Design review of a minibinder against a Prymnesiophyceae SPRY domain

A glutamine in an exposed strand sits at the center of this site, offering a binder both its backbone for strand pairing and its side chain for packing or hydrogen bonding. It belongs to a SPRY domain-containing protein from Prymnesiophyceae, and the sequence shown may be only one domain of that protein. All structures and binding outcomes here came from computation, and none was measured.

Target sequence: MGCCWSSEPADDTPAPLPPVALSSQLCATEIKLEDRTISGTGSVLGDSAILQDKGYFEVTIRKAGAFAIGVAAKDCPLEGLLTPDKAATAWTVTSTQPGLPPLQEGDVIGCAIDQADYPVQVYFYKGSSLVHQMSGIRGEVFPAVSVADGASLVANFGQADYEHMPNGFGPLIRSVSML

Starting binder, 72 residues: MKRYLLKVKKNKDENGEEKWVYILLEIDDDGAQEAVSVENDSESKEEALEKGKKYYKENLLDGDESELEIEI

Backbone model:
Amino acid sequence: MGCCWSSEPADDTPAPLPPVALSSQLCATEIKLEDRTISGTGSVLGDSAILQDKGYFEVTIRKAGAFAIGVAAKDCPLEGLLTPDKAATAWTVTSTQPGLPPLQEGDVIGCAIDQADYPVQVYFYKGSSLVHQMSGIRGEVFPAVSVADGASLVANFGQADYEHMPNGFGPLIRSVSML
Amino acid sequence: MKRYLLKVKKNKDENGEEKWVYILLEIDDDGAQEAVSVENDSESKEEALEKGKKYYKENLLDGDESELEIEI
């Protein structure tokens, strides 16, 4: 604040940490980030690990194509679509995921990670409806999205109101990696 | 042997109405789970259980090469 004026009280409340955002560091070369919009080809992670007991974020499908939405380890391969595999670096739903309802432009996909107890569970929602569930997470995970073949996604880690949040979950909280 | 786990819990349907959902999970050799069928249109816990069992019997049951566990 560059001016001192007695008529406007300063807010001494500590400023909240900025919301978790898409990471320009944990981001494939051919990804284009425009605020919360992801396009191009490859994967990008959130800039903070999810360390809270019950974290939740949403991703809106802006344009159809190939995509993946979920969580991933920091050391996941970024230059491709993040699909689940036996090496267990990503826990995602994909645009062609068998057994899921069709995912269309405008759909809001919620990802809820529950690590308050073992084993860690990830739940995926289409709007308010649970549509998928996975476990097997080991170690820290980050929000993760992938796009290819013209797909575009809009991530909401808490920067805007959520469409649907499961009871007991909260928006992503920035972690401080001091350890 | 293919292993499956059937869970039922309260959730909402596509219209936001409270319903019961069954979640049918495949369990791999390391104990990790992944859903293979989820339906959230049941009016009771019992109905959801029966739908999940039916899906297993019709789509996943493989004689004595598969088994289903039900979480209470």
């Amino acid at each position: 604040m560059g001016c001192c004026w007695s008529s406007e009280p300063a807010d001494d409340t500590p400023a909240p940490l900025p919301p978790v955002a898409l990471s320009s560091q944990l981001c494939a070369t051919e990804i284009k980030l425009e605020d919360r919009t992801i396009s191009g080809t490859g994967s990008v992670l959130g800039d903070s690990a999810i360390l809270q007991d019950k974290g939740y974020f949403e991703v809106t499908i802006r344009k159809a194509g190939a995509f993946a939405i979920g969580v991933a380890a920091k050391d996941c391969p970024l230059e491709g679509l993040l699909t689940p595999d036996k090496a267990a670096t990503a826990w995602t739903v994909t645009s062609t995921q068998p057994g899921l309802p069709p995912l269309q432009e405008g759909d809001v996909i919620g990802c809820a990670i529950d690590q308050a107890d073992y084993p860690v569970q990830v739940y995926f929602y289409k709007g308010s409806s649970l549509v998928h569930q996975m476990s097997g997470i080991r170690g820290e995970v980050f929000p993760a999205v992938s796009v290819a073949d013209g797909a575009s996604l809009v991530a909401n880690f808490g920067q805007a109101d959520y469409e649907h949040m499961p009871n007991g979950f909260g928006p992503l909280i920035r972690s401080v990696s001091m350890l | 042997m293919k292993r499956y786990l059937l869970k039922v819990k309260k959730n909402k349907d596509e219209n936001g109405e409270e319903k019961w959902v069954y979640i049918l999970l495949e369990i791999d050799d390391d104990g990790a789970q992944e859903a293979v069928s989820v339906e959230n249109d049941s009016e009771s816990k019992e109905e959801a259980l029966e739908k999940g069992k039916k899906y297993y019997k019709e789509n996943l049951l493989d004689g004595d090469e598969s088994e289903l566990e039900i979480e209470i």

That glutamine is the target's Gln133. In the starting model, the binder's third strand paired with the target's backbone, Ala35 with Gln133 and Gln33 with Ser135. Its second strand laid Ile23 and Leu25 against Gln133, while its first strand and the following loop reached the target's Ser128 and Ser129. Throughout, residues numbered up to 72 are the binder's and higher numbers are the target's. A script chose the mutations and applied each set to the best design so far.

Mutant 1. N11W replaced a first-strand asparagine that only grazed the target's Tyr125, Ser128, Ser129 and Leu130. With this mutation, predicted binding fell sharply, and the starting design stayed in place. The mutant could not be positioned reliably on the target, so its contacts are unknown. An indole ring may simply have been too large for a spot so close to the target's surface.

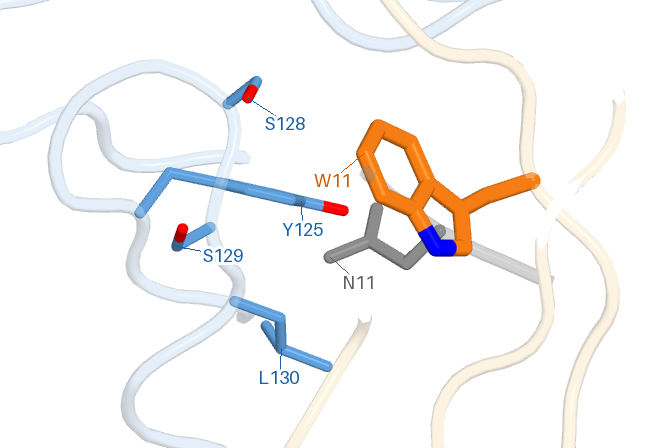
N11W is shown near the target's Tyr125, Ser128, Ser129 and Leu130, with the old side chain gray, the new one orange and target residues blue. Here and below, any dashes link polar atoms that lie close in one sampled model; some don't hold up in repeat predictions, and the text doesn't count them.

Mutant 2. K12L/D13Y/Q33N altered both ends of the interface. First-strand Lys12 had rested on Ser128, the backbones of Lys12 and Asp13 had hydrogen bonded to the target's serine pair, and Gln33 had paired with Ser135. The variant was predicted to be strongly affinity-lowering and was dropped. Again no dependable model of the complex emerged. Trading two charged residues for greasier ones may have disturbed the end of the strand, but no single mutation could be blamed.

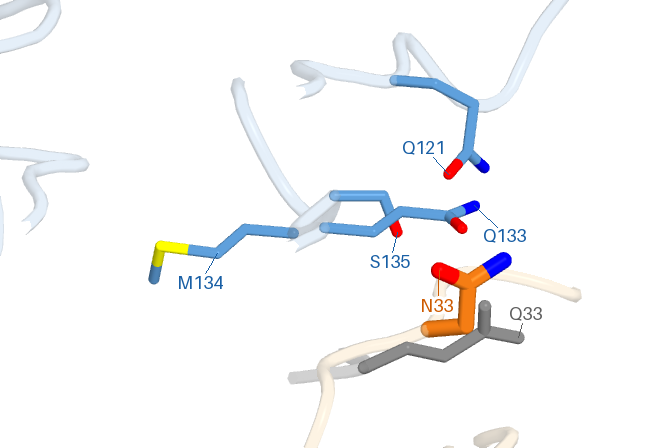
Q33N is shown with the target's Gln121, Gln133, Met134 and Ser135.

Mutant 3. E14Q/Q33E/A35S changed loop residue Glu14, whose backbone bonded to Ser129, and the two residues pairing with the target's strand. Ala35 had also packed against His132 and Gln133. Predicted recognition of the target improved over the starting design, and all three mutations were carried forward. Gln14 and Glu33 kept the backbone bonds of their predecessors. Ser35 kept the pairing and added hydrogen bonds to His132 and the backbone of Gln133. A hydroxyl plausibly suited this polar strand edge at little cost in bulk, although its effect was not tested alone.

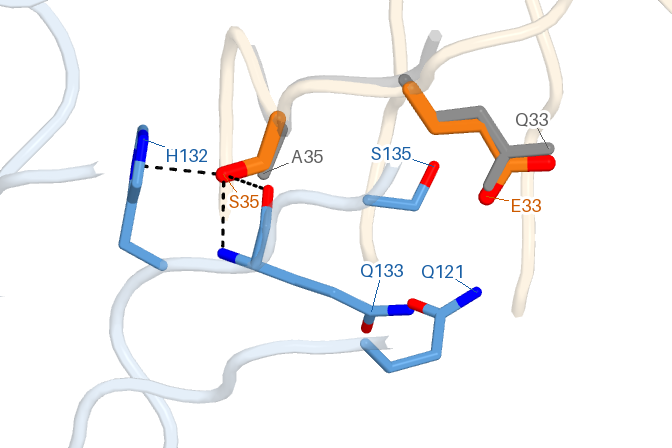
Q33E/A35S is shown with the target's Gln121, His132, Gln133 and Ser135.

Mutant 4. K7R/K9M replaced two first-strand lysines, Lys7 barely reaching Gln133 and Lys9 barely reaching Tyr123. These mutations raised predicted binding, and the mutant became the best design so far. Arg7 hydrogen bonded to Gln133, Met9 packed against Tyr123, and the binder's Val21 settled onto Leu130. Methionine offers a flexible, uncharged chain, which probably suited the aromatic ring better than lysine did, but the two mutations arrived together and shared the credit.

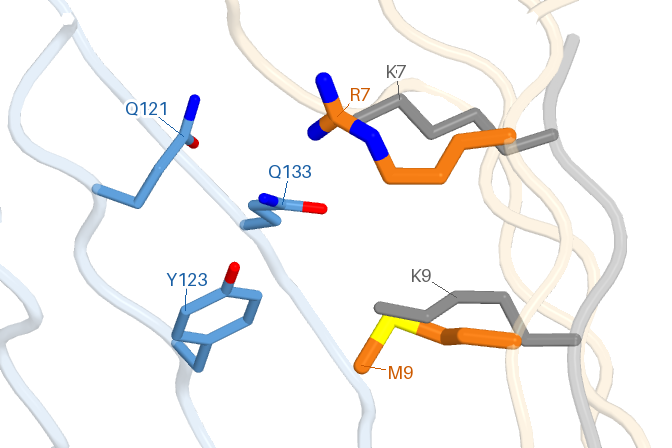
K7R/K9M is shown with the target's Gln121, Tyr123 and Gln133.

Mutant 5. L25S shortened a second-strand leucine that had lain against Gln133. The variant was classed as affinity-enhancing in the prediction, and Ser25 was kept. The serine hydrogen bonded to Gln133, while Arg7 lost its bond to that residue, Glu33 lost one to Gln121, and Val21 left Leu130. In exchange, Met9 reached Leu130, Ile23 reached Tyr123, and the backbone of Gln14 bonded to Ser128. Removing a bulky hydrophobic group beside the polar glutamine may have let the sheet seat more closely, which could have mattered more than the new hydrogen bond.

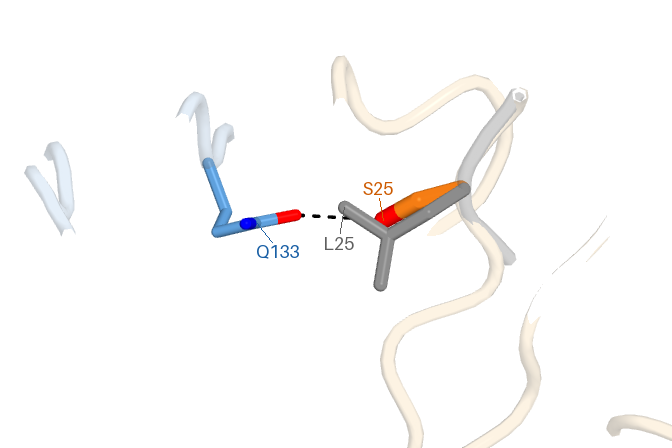
L25S is shown with the target's Gln133.

Mutant 6. K12E/E33K reversed two charges. Lys12 by then only brushed Ser128 and Asn167, whereas Glu33 hydrogen bonded to Gln133 and both paired with and packed on Ser135. Predicted recognition was poorer than in the best design so far, and the mutant was set aside. Glu12 remained peripheral. Lys33 held on to Ser135 but not Gln133, and although Val21 regained Leu130, both Met9 and Ile23 lost packing. Lysine cannot accept a hydrogen bond as a carboxylate does, which may have contributed, but neither reversal was isolated.

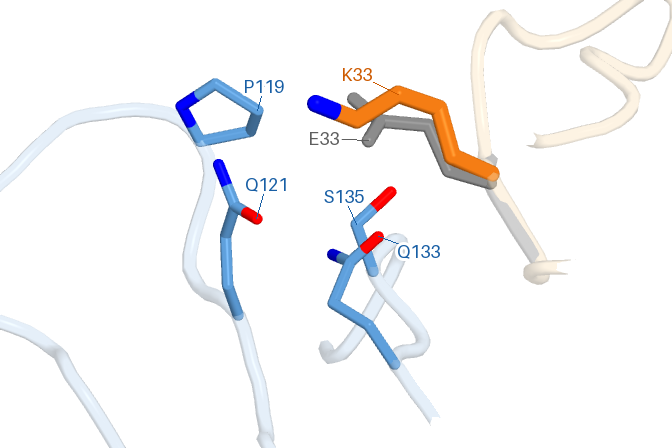
E33K is shown with the target's Pro119, Gln121, Gln133 and Ser135.

Mutant 7. N40V removed a third-strand asparagine that packed on Ser129 and hydrogen bonded to the backbone of Leu130. With valine there, predicted binding dropped steeply, so Asn40 stayed. Val40 scarcely reached Leu130. Val21 moved onto that leucine, but Met9 slipped off it and Ile23 left Tyr123. Valine has no polar group to offer the target's backbone, and the loss of that anchor was the likely cause.

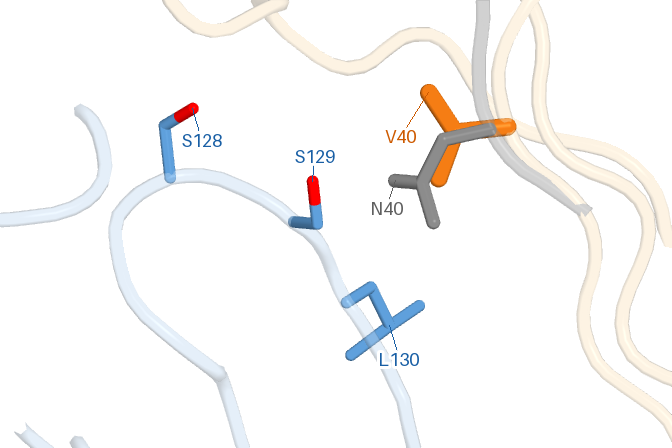
N40V is shown with the target's Ser128, Ser129 and Leu130.

Mutant 8. D13V/E33D replaced Asp13, by then in faint contact with Ser128, and shortened the glutamate that engaged Gln133 and Ser135. The variant was predicted to be roughly affinity-preserving and was not adopted. Val13 packed on Tyr125, Ser128, His164 and Pro166, while Lys12 and Gln14 found new partners among the target's Tyr162, Glu163 and Asn167. Asp33 kept the strand pairing and bonded to Gln133 and Ser135. The bonds from Gln14 to Ser128 and from Ser25 to Gln133 disappeared. Gains and losses may have cancelled, or the added peripheral contacts may have been worth little.

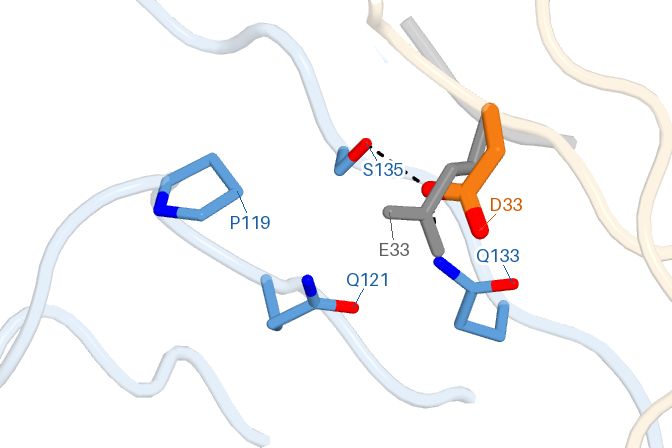
E33D is shown with the target's Pro119, Gln121, Gln133 and Ser135.

Mutant 9. K12M/N40H changed the lysine skimming Ser128 and Asn167, along with the asparagine bonded to the backbone of Leu130. Modelled recognition was much poorer than in the best design so far, and neither mutation was kept. Met12 made only glancing contacts. His40 packed on Ser129 and hydrogen bonded to it, but missed the Leu130 backbone, while Met9 lost Leu130 and Gln14 lost Ser128. As with valine, the missing backbone bond was a plausible cause, though K12M could also have played a part.

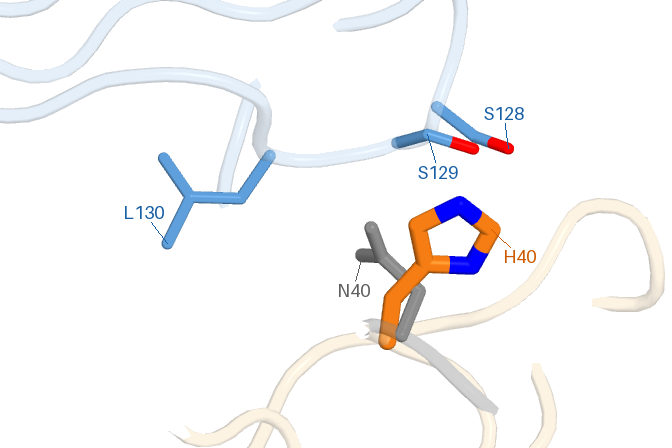
N40H is shown with the target's Ser128, Ser129 and Leu130.

Mutant 10. E34D shortened a third-strand glutamate that hydrogen bonded to His132 and packed against His132 and Met134. Predicted binding stayed about level, and Glu34 was retained. Asp34 preserved the hydrogen bond and the Met134 contact but no longer packed on the histidine. Elsewhere, Val21 took over from Met9 on Leu130, and Glu33 added a bond to Ser135. Either acid apparently had enough reach to serve His132.

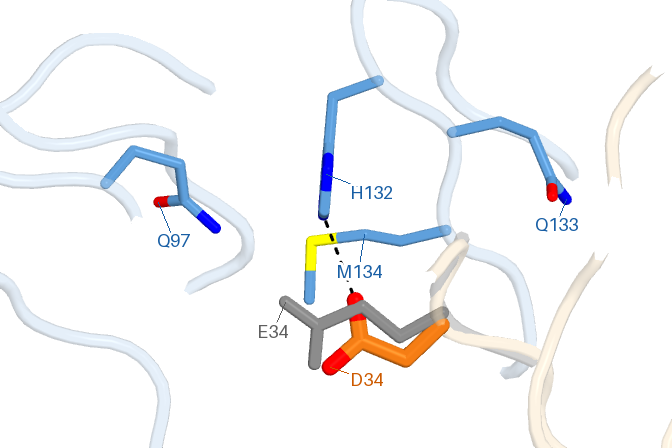
E34D is shown with the target's Gln97, His132, Gln133 and Met134.

Mutant 11. N40H was next made alone, again replacing the asparagine that touched Ser129 and the Leu130 backbone. The variant was predicted to be severely affinity-lowering and was discarded. His40 merely packed on Ser129, while Gln14 lost Ser128 and Ile23 lost Tyr123. Histidine was thus enough to cause a large predicted loss without K12M. Polarity alone did not suffice, probably because the ring could not reproduce the geometry of the asparagine amide.

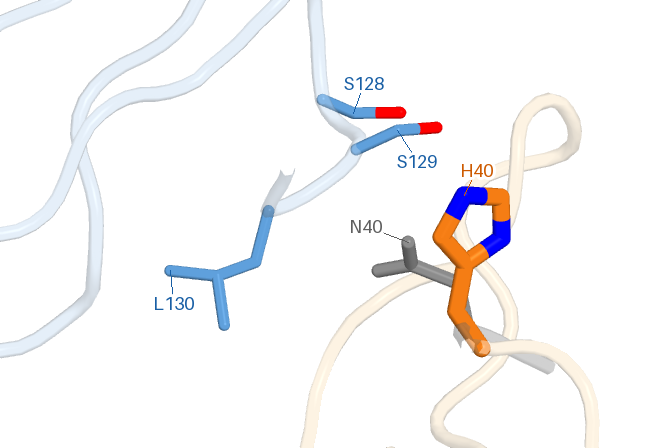
N40H is shown on its own beside the target's Ser128, Ser129 and Leu130.

Mutant 12. R7K restored the original lysine in place of Arg7, which by then hydrogen bonded to Gln121 and Tyr123. Predicted recognition about equalled that of the best design so far, which kept its arginine. Lys7 bonded to Gln121 but not Tyr123, and Glu33 gained a bond to Ser135. The guanidinium group therefore seemed dispensable. This pointed toward Met9 as the source of the gain in mutant 4, although the background had since changed.

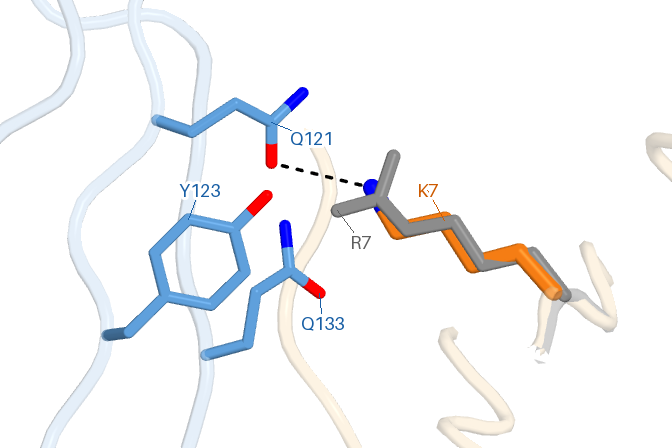
R7K is shown with the target's Gln121, Tyr123 and Gln133.

Mutant 13. R7S/S25A removed the groups through which Arg7 bonded to Gln121 and Tyr123, and Ser25 to Gln133. With both mutations, expected binding hardly moved, and neither was carried forward. Ser7 made no lasting contact, Ala25 only grazed Gln133, and Val21 replaced Met9 on Leu130. These hydrogen bonds evidently added little, which supported the idea that L25S had helped mainly by removing bulk.

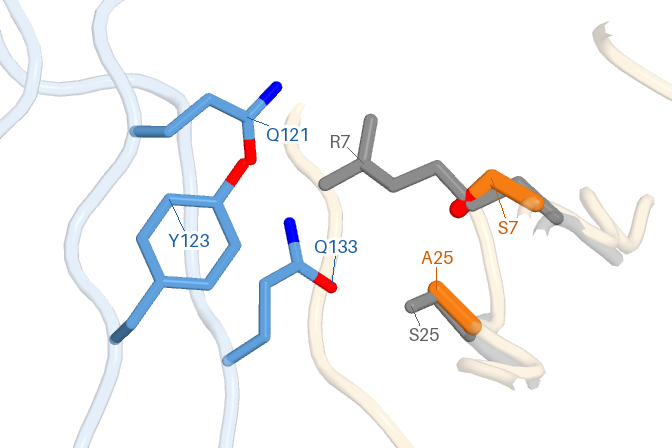
R7S/S25A is shown with the target's Gln121, Tyr123 and Gln133.

Mutant 14. D13N neutralized the first-strand aspartate that lay just within reach of Ser128. The variant was modelled as essentially affinity-preserving, and Asp13 stayed. Asn13 made the same faint contact, and nothing else shifted. The charge at this position appeared to matter little to the interface.

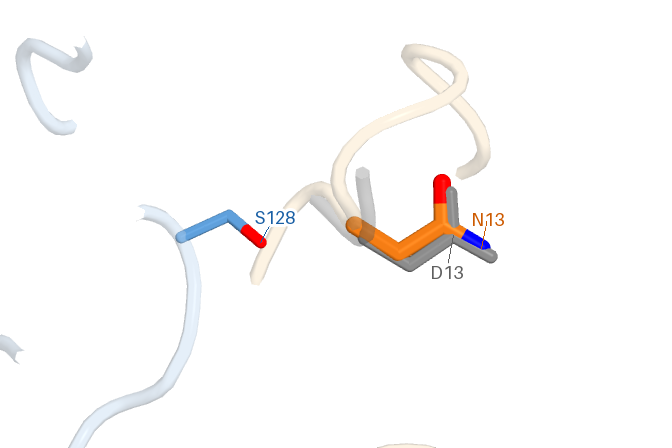
D13N is shown with the target's Ser128.

Mutant 15. E18Q neutralized a second-strand glutamate that barely met Asn167. Predicted recognition was on a par with the best design so far, and the mutation was not taken up. Gln18 had no persistent partner on the target, and Met9 lost its contact with Leu130. Position 18 probably lay too far out on the rim to contribute much.

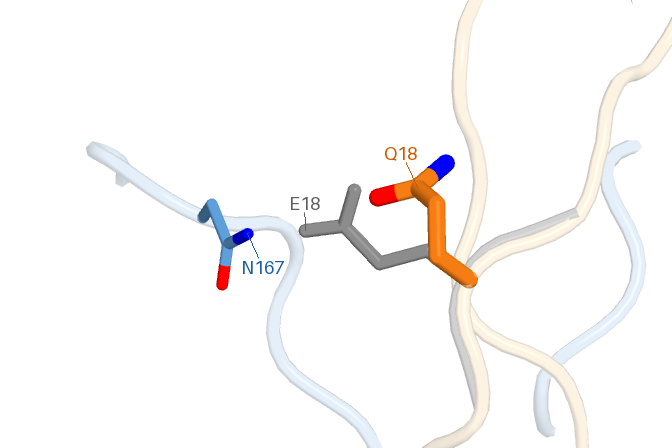
E18Q is shown with the target's Asn167.

Mutant 16. I23Q/E33N replaced second-strand Ile23, which packed on Tyr123, Leu130 and Gln133, and Glu33, which engaged Gln133 and Ser135. These mutations cut predicted binding drastically and were rejected. No trustworthy arrangement of the complex was found. A polar amide would be a poor match for the hydrophobic patch under Ile23. However, Asn33 was also present in mutant 2, which fared similarly, and asparagine tends to disfavor strands, so either mutation or both could have been responsible.

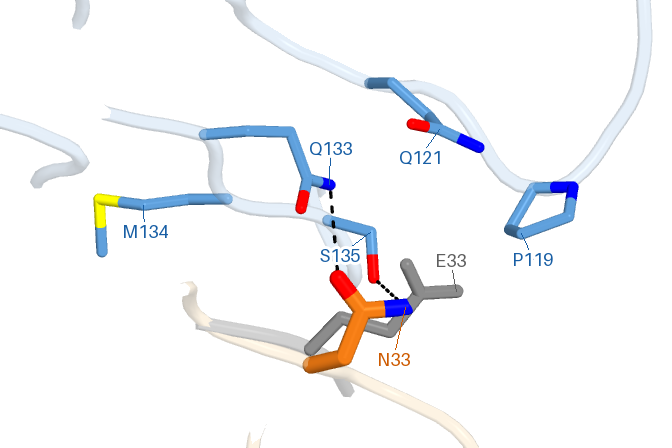
E33N is shown with the target's Pro119, Gln121, Gln133, Met134 and Ser135.

The best design overall was mutant 5, which carried K7R/K9M/E14Q/L25S/Q33E/A35S. It was predicted to bind far better than the starting design, and its interface was modelled with confidence.

Final binder: MKRYLLRVMKNKDQNGEEKWVYILSEIDDDGAEESVSVENDSESKEEALEKGKKYYKENLLDGDESELEIEI

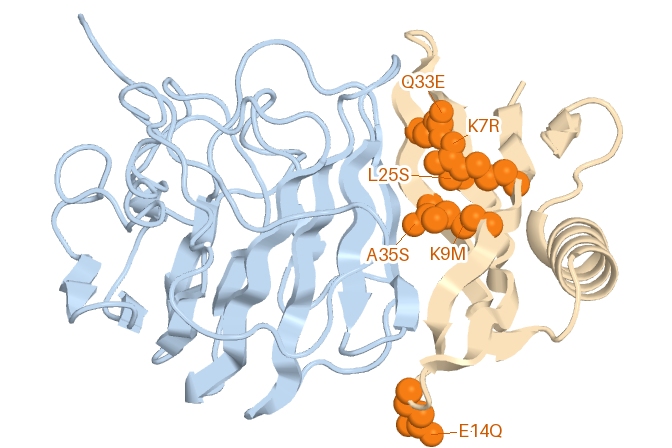
The whole final complex is shown with the target pale blue, the binder pale orange and the side chains that differ from the start as orange spheres.

For this target, the predictions favored a binder strand paired with the backbone of Gln133 and Ser135 through positions 33 and 35. The best models had an acid at 33, an acid of either length at 34 facing His132, and a small serine at 35. The clearest side-chain preference was for asparagine at 40, bonded to the backbone of Leu130. Beside this polar edge, the models favored hydrophobic cover for the target's Tyr123, Leu130 and Val131, supplied by Met9, Ile23 and Val38, though none of these was tested alone. Position 25, next to Gln133, did best with a small residue, while positions 7, 13 and 18 tolerated change.

The predictions argued most firmly against tryptophan in place of Asn11, which bonded to the Ser128 backbone in the final model, and against valine or histidine at 40. They also favored serine over leucine at 25. Glutamine at 23, asparagine or lysine at 33, tyrosine at 13 and replacements for Lys12 appeared only in combinations with weaker predicted binding, so they remained suspect without being individually ruled out.